Mutating a nanobody against an ArsR/SmtB family transcription factor

The starting design was a nanobody (VHH) that sat with all three CDRs against a metalloregulator of the ArsR/SmtB transcription factor family, from Alphaproteobacteria. Every structure and binding effect here came from computation rather than experiment.

Target sequence: MKQTVFFQVLSDETRLRAISLMADEGELCVCELVHALGLSQPKISRHMASMREAGVLVQRRHAQWMFYRIDPALPDWQARAIQAAIDGTRDEAIIRRDKACLKAMKNRPERCSAA

Starting nanobody: EVQLVESGGGLVQPGGSLRLSCAASGFPISKYDMSWVRQAPGKGLEWIGRIGFLGATNYNPSLKSLVTISRDNSKNTLYLQMNSLRAEDTATYYCARAGEMVRFPLEGLDIWGQGTTVTVSS

The two are predicted to dock like this:
Amino acid sequence: MKQTVFFQVLSDETRLRAISLMADEGELCVCELVHALGLSQPKISRHMASMREAGVLVQRRHAQWMFYRIDPALPDWQARAIQAAIDGTRDEAIIRRDKACLKAMKNRPERCSAA
Amino acid sequence: EVQLVESGGGLVQPGGSLRLSCAASGFPISKYDMSWVRQAPGKGLEWIGRIGFLGATNYNPSLKSLVTISRDNSKNTLYLQMNSLRAEDTATYYCARAGEMVRFPLEGLDIWGQGTTVTVSS
């Protein structure tokens, strides 16, 4: 049943932390996730691939960077489930730490100037 | 036809509050990242903030304590609540839709409203 694959994505702490960051930021690259989550790049890349294969993330390449975001084309029920997971975890100390760590990160990949 | 129409602008006294609305037609705002942007007279565009399609909000740090972005997907309408307004908040306020995956404030905004003017004056 495809629905259990989707919920399995949400049942992992690392993937929930990544989802929370991407929901806040729009899209992130692997290097930003490595920095914020404090895990090795191969481990982060495996989680991103798993979520992409489950249909939760989409990716785009820009220069040497691969960027990920939550797929806007998700079925509505999946989008609501993700929002509920984010709402239920937003006050966790690790989630707050991840967001602060990312916002303090220097030399983040850029696509173009912000005005 | 895809369209954004802002409303709710006008004259407000310093210290006052105002809520702007942005009515979307031709597409569901629930599927797009949406931004508020303002332009003071004679100045460039200043990004106010964004609401992601999942409802997460991000704000310009200099405005974060003064503004709140929300939406009502059933009305296909985006809102900007502004508090403690000052003369420097006098501007034309726009809502805009992000048409592609983007990571920066003003990047990828493909559909813009015509704007609503807010004047903060005693």

Residues are numbered sequentially along each chain, not by an antibody scheme. In CDR1, Lys31 formed a salt bridge with target Asp76 and a hydrogen bond to the backbone of target Leu74, while Asp33 paired with target Arg69. In CDR2, Phe53 lay against target Ile70, Asp71 and Pro72, Leu54 met target Ile70 and Ala79, and Asn58 hydrogen-bonded to the backbone of target Asp24.

In CDR3, Met101 rested on target Arg60. Arg103 lay along target Glu27 and Phe67, paired with Glu32 and hydrogen-bonded to the Pro109 backbone, though it also came near the like charge of target Arg108. Binder Phe104 covered target Glu110 and Arg111, and binder Glu107 also leaned on Arg111.

1. N58S, E100S, V102I and R103E together were predicted to diminish binding. In the parent, meaning the best design so far, binder Glu100 and Val102 only grazed the target, whereas Asn58 and Arg103 made specific polar contacts. The variant could not be placed reliably. Reversing the charge that paired with target Glu32 was a plausible cause, but the four mutations could not be separated.

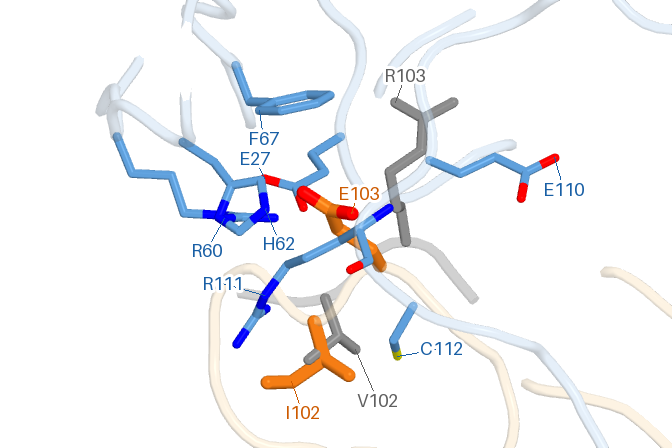
R103E and V102I overlaid on the parent's pose near target Glu27, Phe67 and Glu110, with old side chains in gray, new ones in orange and target residues in blue. These views use one predicted model apiece and draw its polar contacts as dashes; some don't hold up in repeat predictions, and the text doesn't count them.

2. M101F was predicted to boost binding. The binder's methionine had packed only against target Arg60, while the phenylalanine reached Val58, Gln59, Arg60 and Arg69. A flat, rigid ring probably covered this surface better, since aromatic side chains can lie along arginines as well as against nonpolar groups. The variant became the parent.

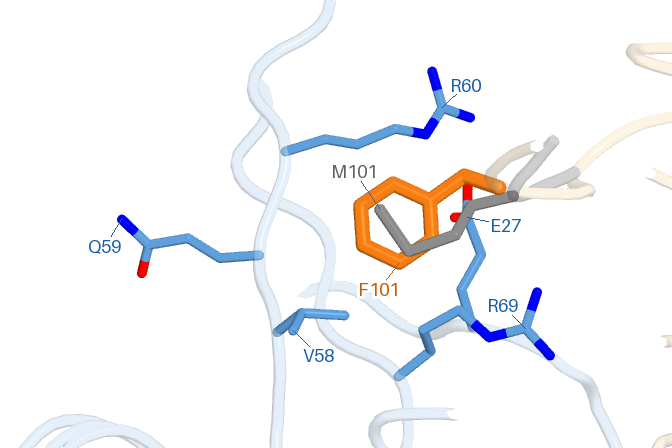
M101F beside target Val58, Gln59, Arg60 and Arg69.

3. Combining F53Q, A56Y, F101P and R103H was expected to hurt badly. The binder gave up the ring against target Ile70 to Pro72, the ring against Arg60 and Arg69, and the arginine paired with Glu32. Proline may also have distorted CDR3. No dependable pose emerged to show which loss mattered most.

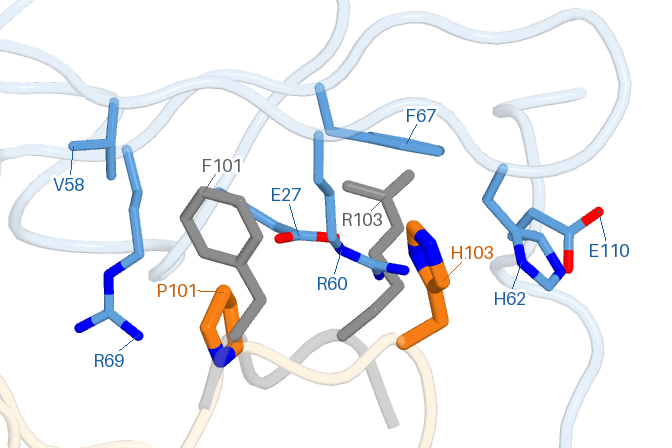
R103H and F101P superimposed on the parent's pose, with target Glu27, Arg60, Phe67 and Arg69.

4. N58H left predicted binding about the same. Histidine kept the hydrogen bond to the backbone of target Asp24 and added packing against Glu25, but binder Leu54 lost its contact with target Ala79. The gain and loss may have cancelled, and the parent kept Asn58.

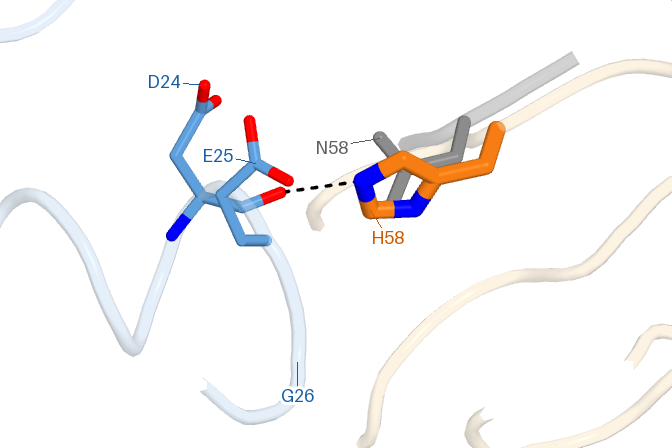
N58H next to target Asp24, Glu25 and Gly26.

5. F104Y was predicted to destabilize the complex. The parent's Phe104 rested on target Glu110, in the loop near the C terminus. Tyrosine adds only a hydroxyl, which can be costly to bury without a partner, but the variant's position was too uncertain to confirm that explanation.

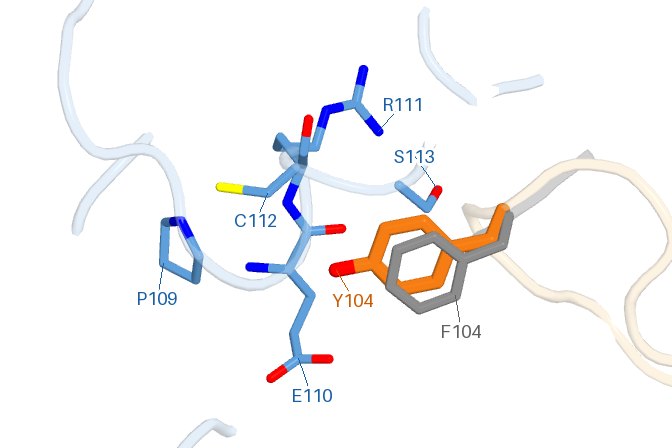
F104Y laid onto the parent's pose by target Glu110, Arg111 and Cys112.

6. F104K was expected to hurt. Lysine might seem a natural partner for target Glu110, yet no trustworthy bound arrangement replaced the phenylalanine's packing. Together with the tyrosine result, this suggested that the site preferred a nonpolar ring to a complementary charge.

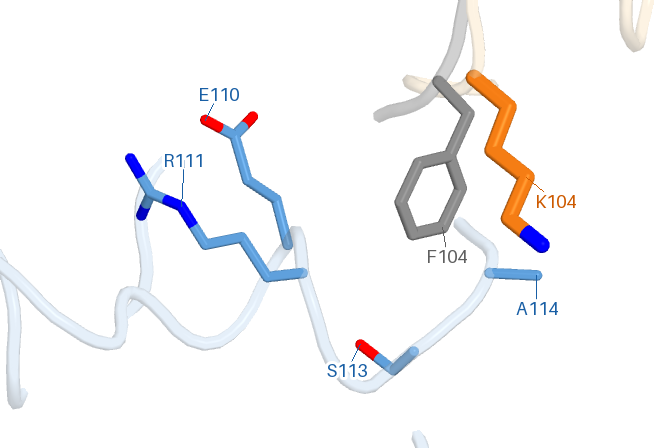
F104K with target Glu110, Arg111, Ser113 and Ala114.

7. R50Y was predicted to diminish binding. Binder Arg50 in CDR2 had only brushed target Glu25, and the variant had no reliable pose, so direct contacts did not explain the result. The arginine may have offered longer-range attraction to this acidic patch or supported the binder's own loops.

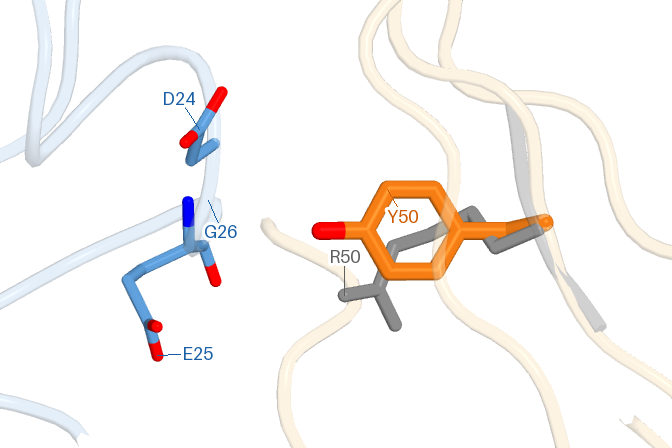
R50Y overlaid on the parent's pose near target Asp24, Glu25 and Gly26.

8. On its own, R103L was predicted to destabilize the complex severely. In the parent, Arg103 formed the salt bridge with target Glu32, hydrogen-bonded to the backbones of Glu27 and Pro109, and packed against Glu27 and Phe67. Leucine is shorter and its side chain can make none of those polar bonds, which probably explained why no convincing pose was found. This was the clearest evidence for keeping the arginine.

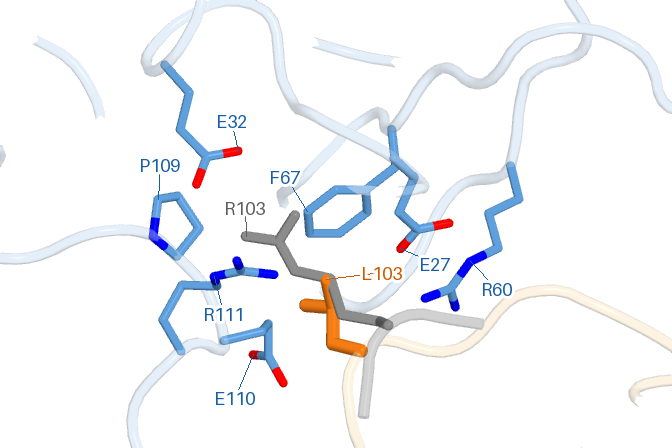
R103L placed on the parent's pose among target Glu27, Glu32, Phe67 and Pro109.

9. The set K31G, F53Y, N58D and V102T was expected to hurt a great deal. Glycine removed the side chain that paired with target Asp76, and aspartate put a negative charge where the binder had met target Asp24. The ring against target Ile70 to Pro72 also gained a hydroxyl. Any of these could have contributed, and the new contacts remained uncertain.

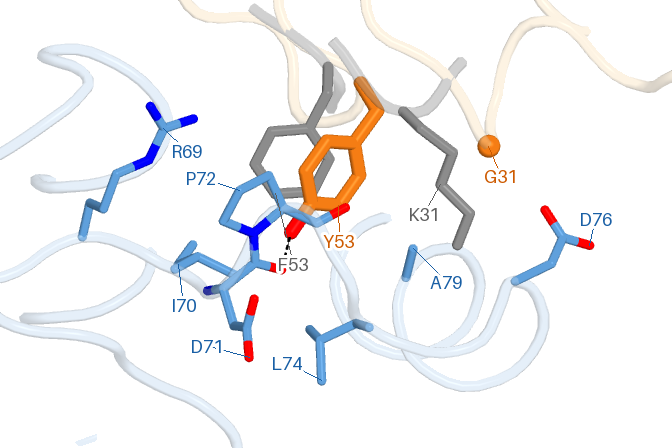
F53Y and K31G with target Ile70, Pro72, Leu74 and Asp76.

10. A56W was predicted to diminish binding. The binder's small Ala56 had sat just within reach of target Ala23 and Asp24, at the end of a helix. Tryptophan was perhaps too bulky for that space, although without a credible pose the crowding was only an inference.

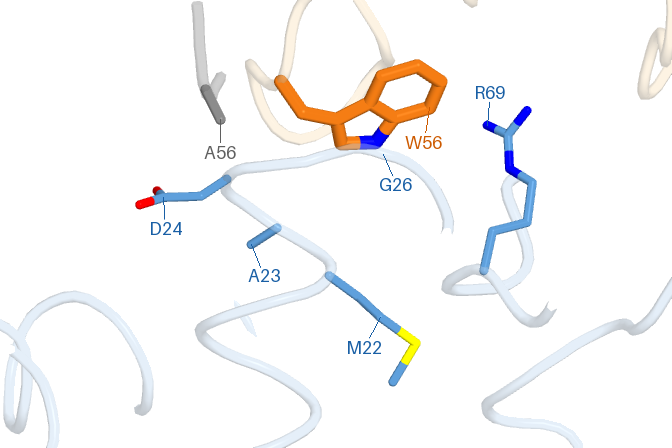
A56W near target Met22, Ala23 and Asp24.

11. F53Y, F101E, V102R and R103L were together predicted to destabilize the complex greatly. The set included R103L, which had been very damaging alone, and it replaced the ring lying on target Arg60 and Arg69 with a carboxylate. The variant could not be positioned with confidence, and any attraction between binder Glu101 and those arginines was apparently too little to compensate.

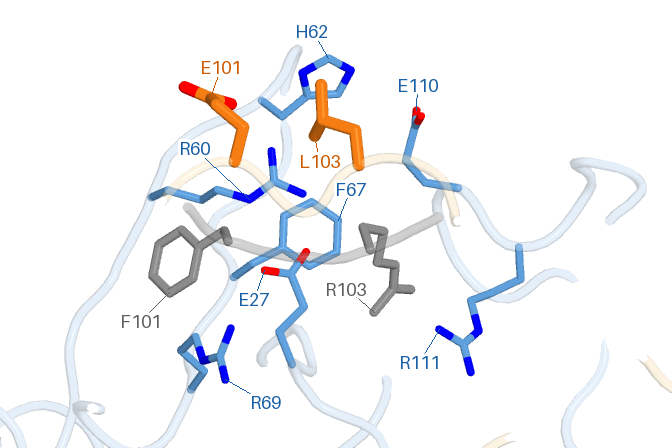
R103L and F101E superimposed on the parent's pose, with target Glu27, Arg60, Phe67 and Arg69.

12. A56V, F101R, V102Q and R103P were expected to hurt severely. In the parent's arrangement, binder Arg101 would have faced target Arg60 and Arg69, inviting repulsion. Proline at 103 removed the partner of target Glu32 and restricted the CDR3 backbone. Both were reasonable suspects, but the variant gave no firm pose to check.

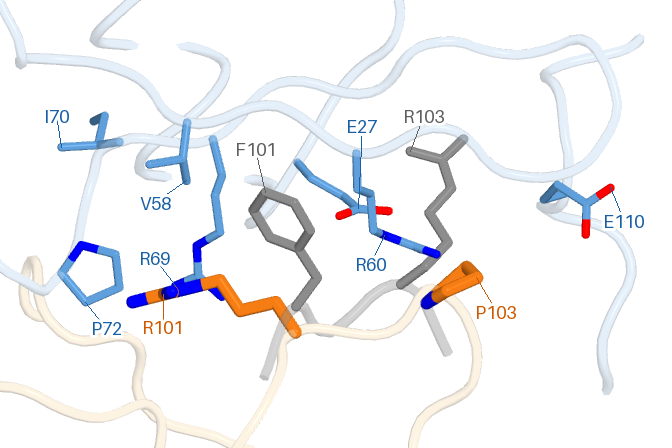
R103P and F101R overlaid on the parent's pose near target Glu27, Arg60 and Arg69.

13. S30R, K31R, G52L and N58H together were predicted to boost binding greatly. Binder Ser30 had made no steady contact, whereas Arg30 packed against target Asp76 and formed a salt bridge with it. Arg31 kept the lysine's bridge to Asp76 and extended its backbone hydrogen bonding from target Leu74 alone to Pro72, Ala73 and Leu74. Arginine's broad group of hydrogen-bond donors probably suited this loop.

In CDR2, Leu52 lightly touched target Ala23 to Gly26, where glycine had made no lasting contact, and His58 kept the bond to target Asp24 while adding Glu25. Elsewhere, binder Arg103 gained packing against target Glu110, and binder Leu54 lost target Ala79. Since N58H alone had been neutral, the CDR1 arginines were a tempting explanation, but neither was introduced alone. All four mutations were carried into the new parent.

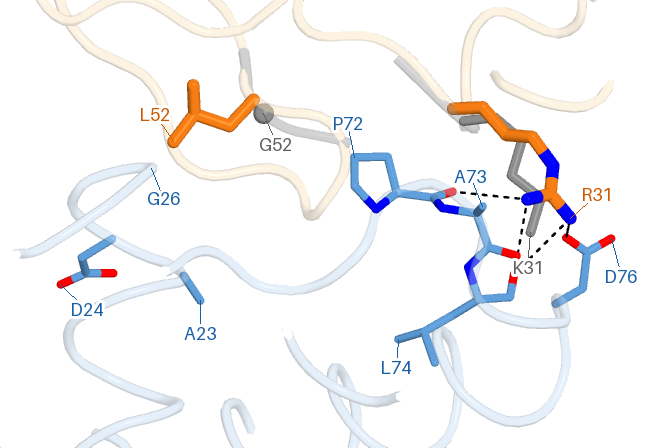
K31R and G52L with target Ala23, Asp24, Pro72, Ala73, Leu74 and Asp76.

14. R31L was predicted to destabilize the complex. The binder lost this residue's salt bridge to target Asp76 and its backbone hydrogen bonds, leaving a leucine that merely skimmed Pro72 and Leu74. Binder Phe101 picked up contact with target Val58, but that seemingly did not offset putting a nonpolar side chain against polar groups.

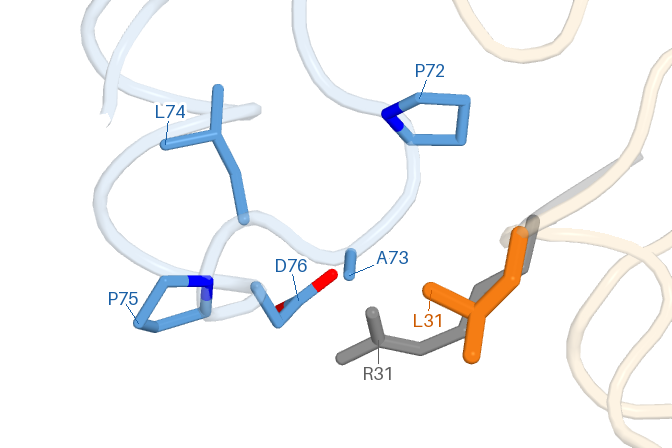
R31L beside target Pro72, Leu74 and Asp76.

15. The combination of L52Q, F53I, L54T and P105R was predicted to diminish binding sharply. In the parent, Phe53 spread over target Arg69 to Pro72 and Leu54 rested on Ile70, while Leu52 made only light contact and Pro105 had no steady contact. Shrinking the hydrophobic pair at 53 and 54 plausibly undermined that patch, though the variant's placement was unresolved and no mutation was isolated.

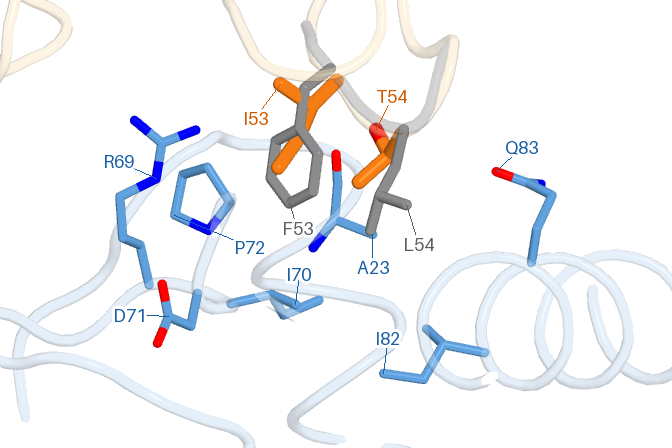
F53I and L54T laid onto the parent's pose by target Arg69, Ile70, Asp71 and Pro72.

16. R31Q was expected to make little difference. Like leucine, glutamine lost the salt bridge and backbone hydrogen bonds, and it only grazed target Pro72 and Ala73. Binder Leu54 regained target Ala79 and binder Phe101 regained Val58 and Gln59, while binder Arg103 lost Glu110. That repacking, or a better-tolerated polar side chain, may have compensated. The parent kept Arg31, although its bonds appeared dispensable here.

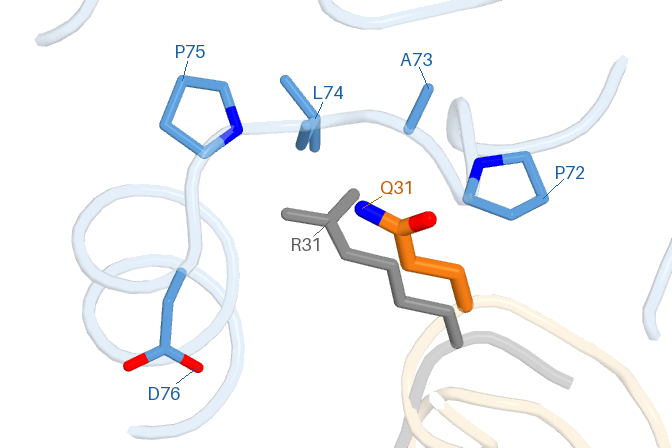
R31Q beside target Pro72, Ala73 and Asp76.

17. R30I, L54R, A56L and F104N together were expected to hurt badly. Each altered a contact in the parent: Arg30 with target Asp76, Leu54 with Ile70, Ala56 with Asp24, and Phe104 with Glu110, Cys112 and Ala114. No reliable pose remained. Losing a salt bridge and two nonpolar side chains while enlarging position 56 was probably too much, but the blame could not be divided.

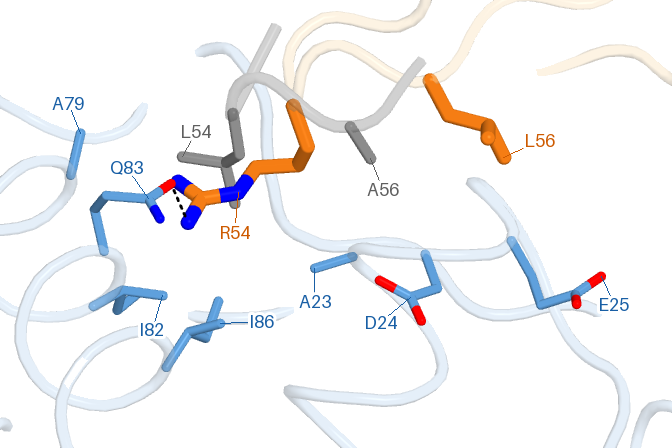
L54R and A56L overlaid on the parent's pose near target Ala23, Asp24, Ala79 and Ile82.

The best design was the one from trial 13, carrying S30R, K31R, G52L, N58H and M101F. It was predicted to bind far better than the start, with moderate confidence in the modelled interface.

Final nanobody: EVQLVESGGGLVQPGGSLRLSCAASGFPIRRYDMSWVRQAPGKGLEWIGRILFLGATHYNPSLKSLVTISRDNSKNTLYLQMNSLRAEDTATYYCARAGEFVRFPLEGLDIWGQGTTVTVSS

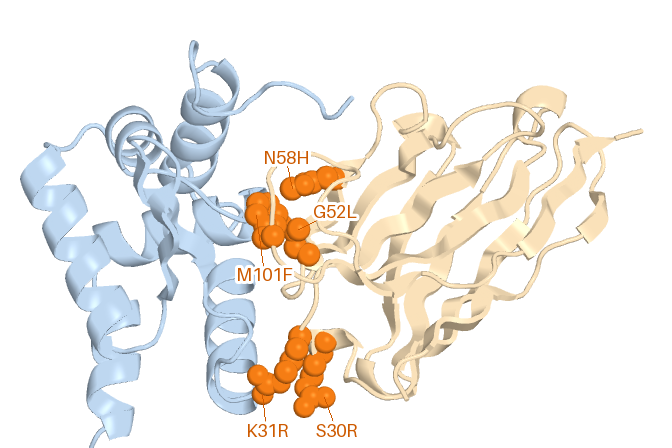
The whole final complex, with the target in pale blue, the binder in pale orange and the side chains that differ from the start as orange spheres.

Against this target, the predictions favored a binder with arginine at 103 to reach target Glu32, flanked by phenylalanines at 101 and 104. Those three choices had direct support from single mutations. In the final model, Phe101 lay against target Gly26, Glu27 and Arg69, so its partners varied with context, and Phe104 covered the target's C-terminal loop.

They also favored positive charge in CDR1 facing target Asp76, with a polar residue at 31, where glutamine did about as well as arginine. Evidence was less direct for the binder's hydrophobic Phe53 and Leu54 over target Ile70, which were changed only in combinations, and binder Asp33, paired with target Arg69, was never varied. Either asparagine or histidine at 58 supplied the bond to the target's Asp24 backbone. The binder changes to avoid, on these predictions, were replacing Arg103, adding polarity at 104, and placing leucine at 31, tyrosine at 50 or tryptophan at 56.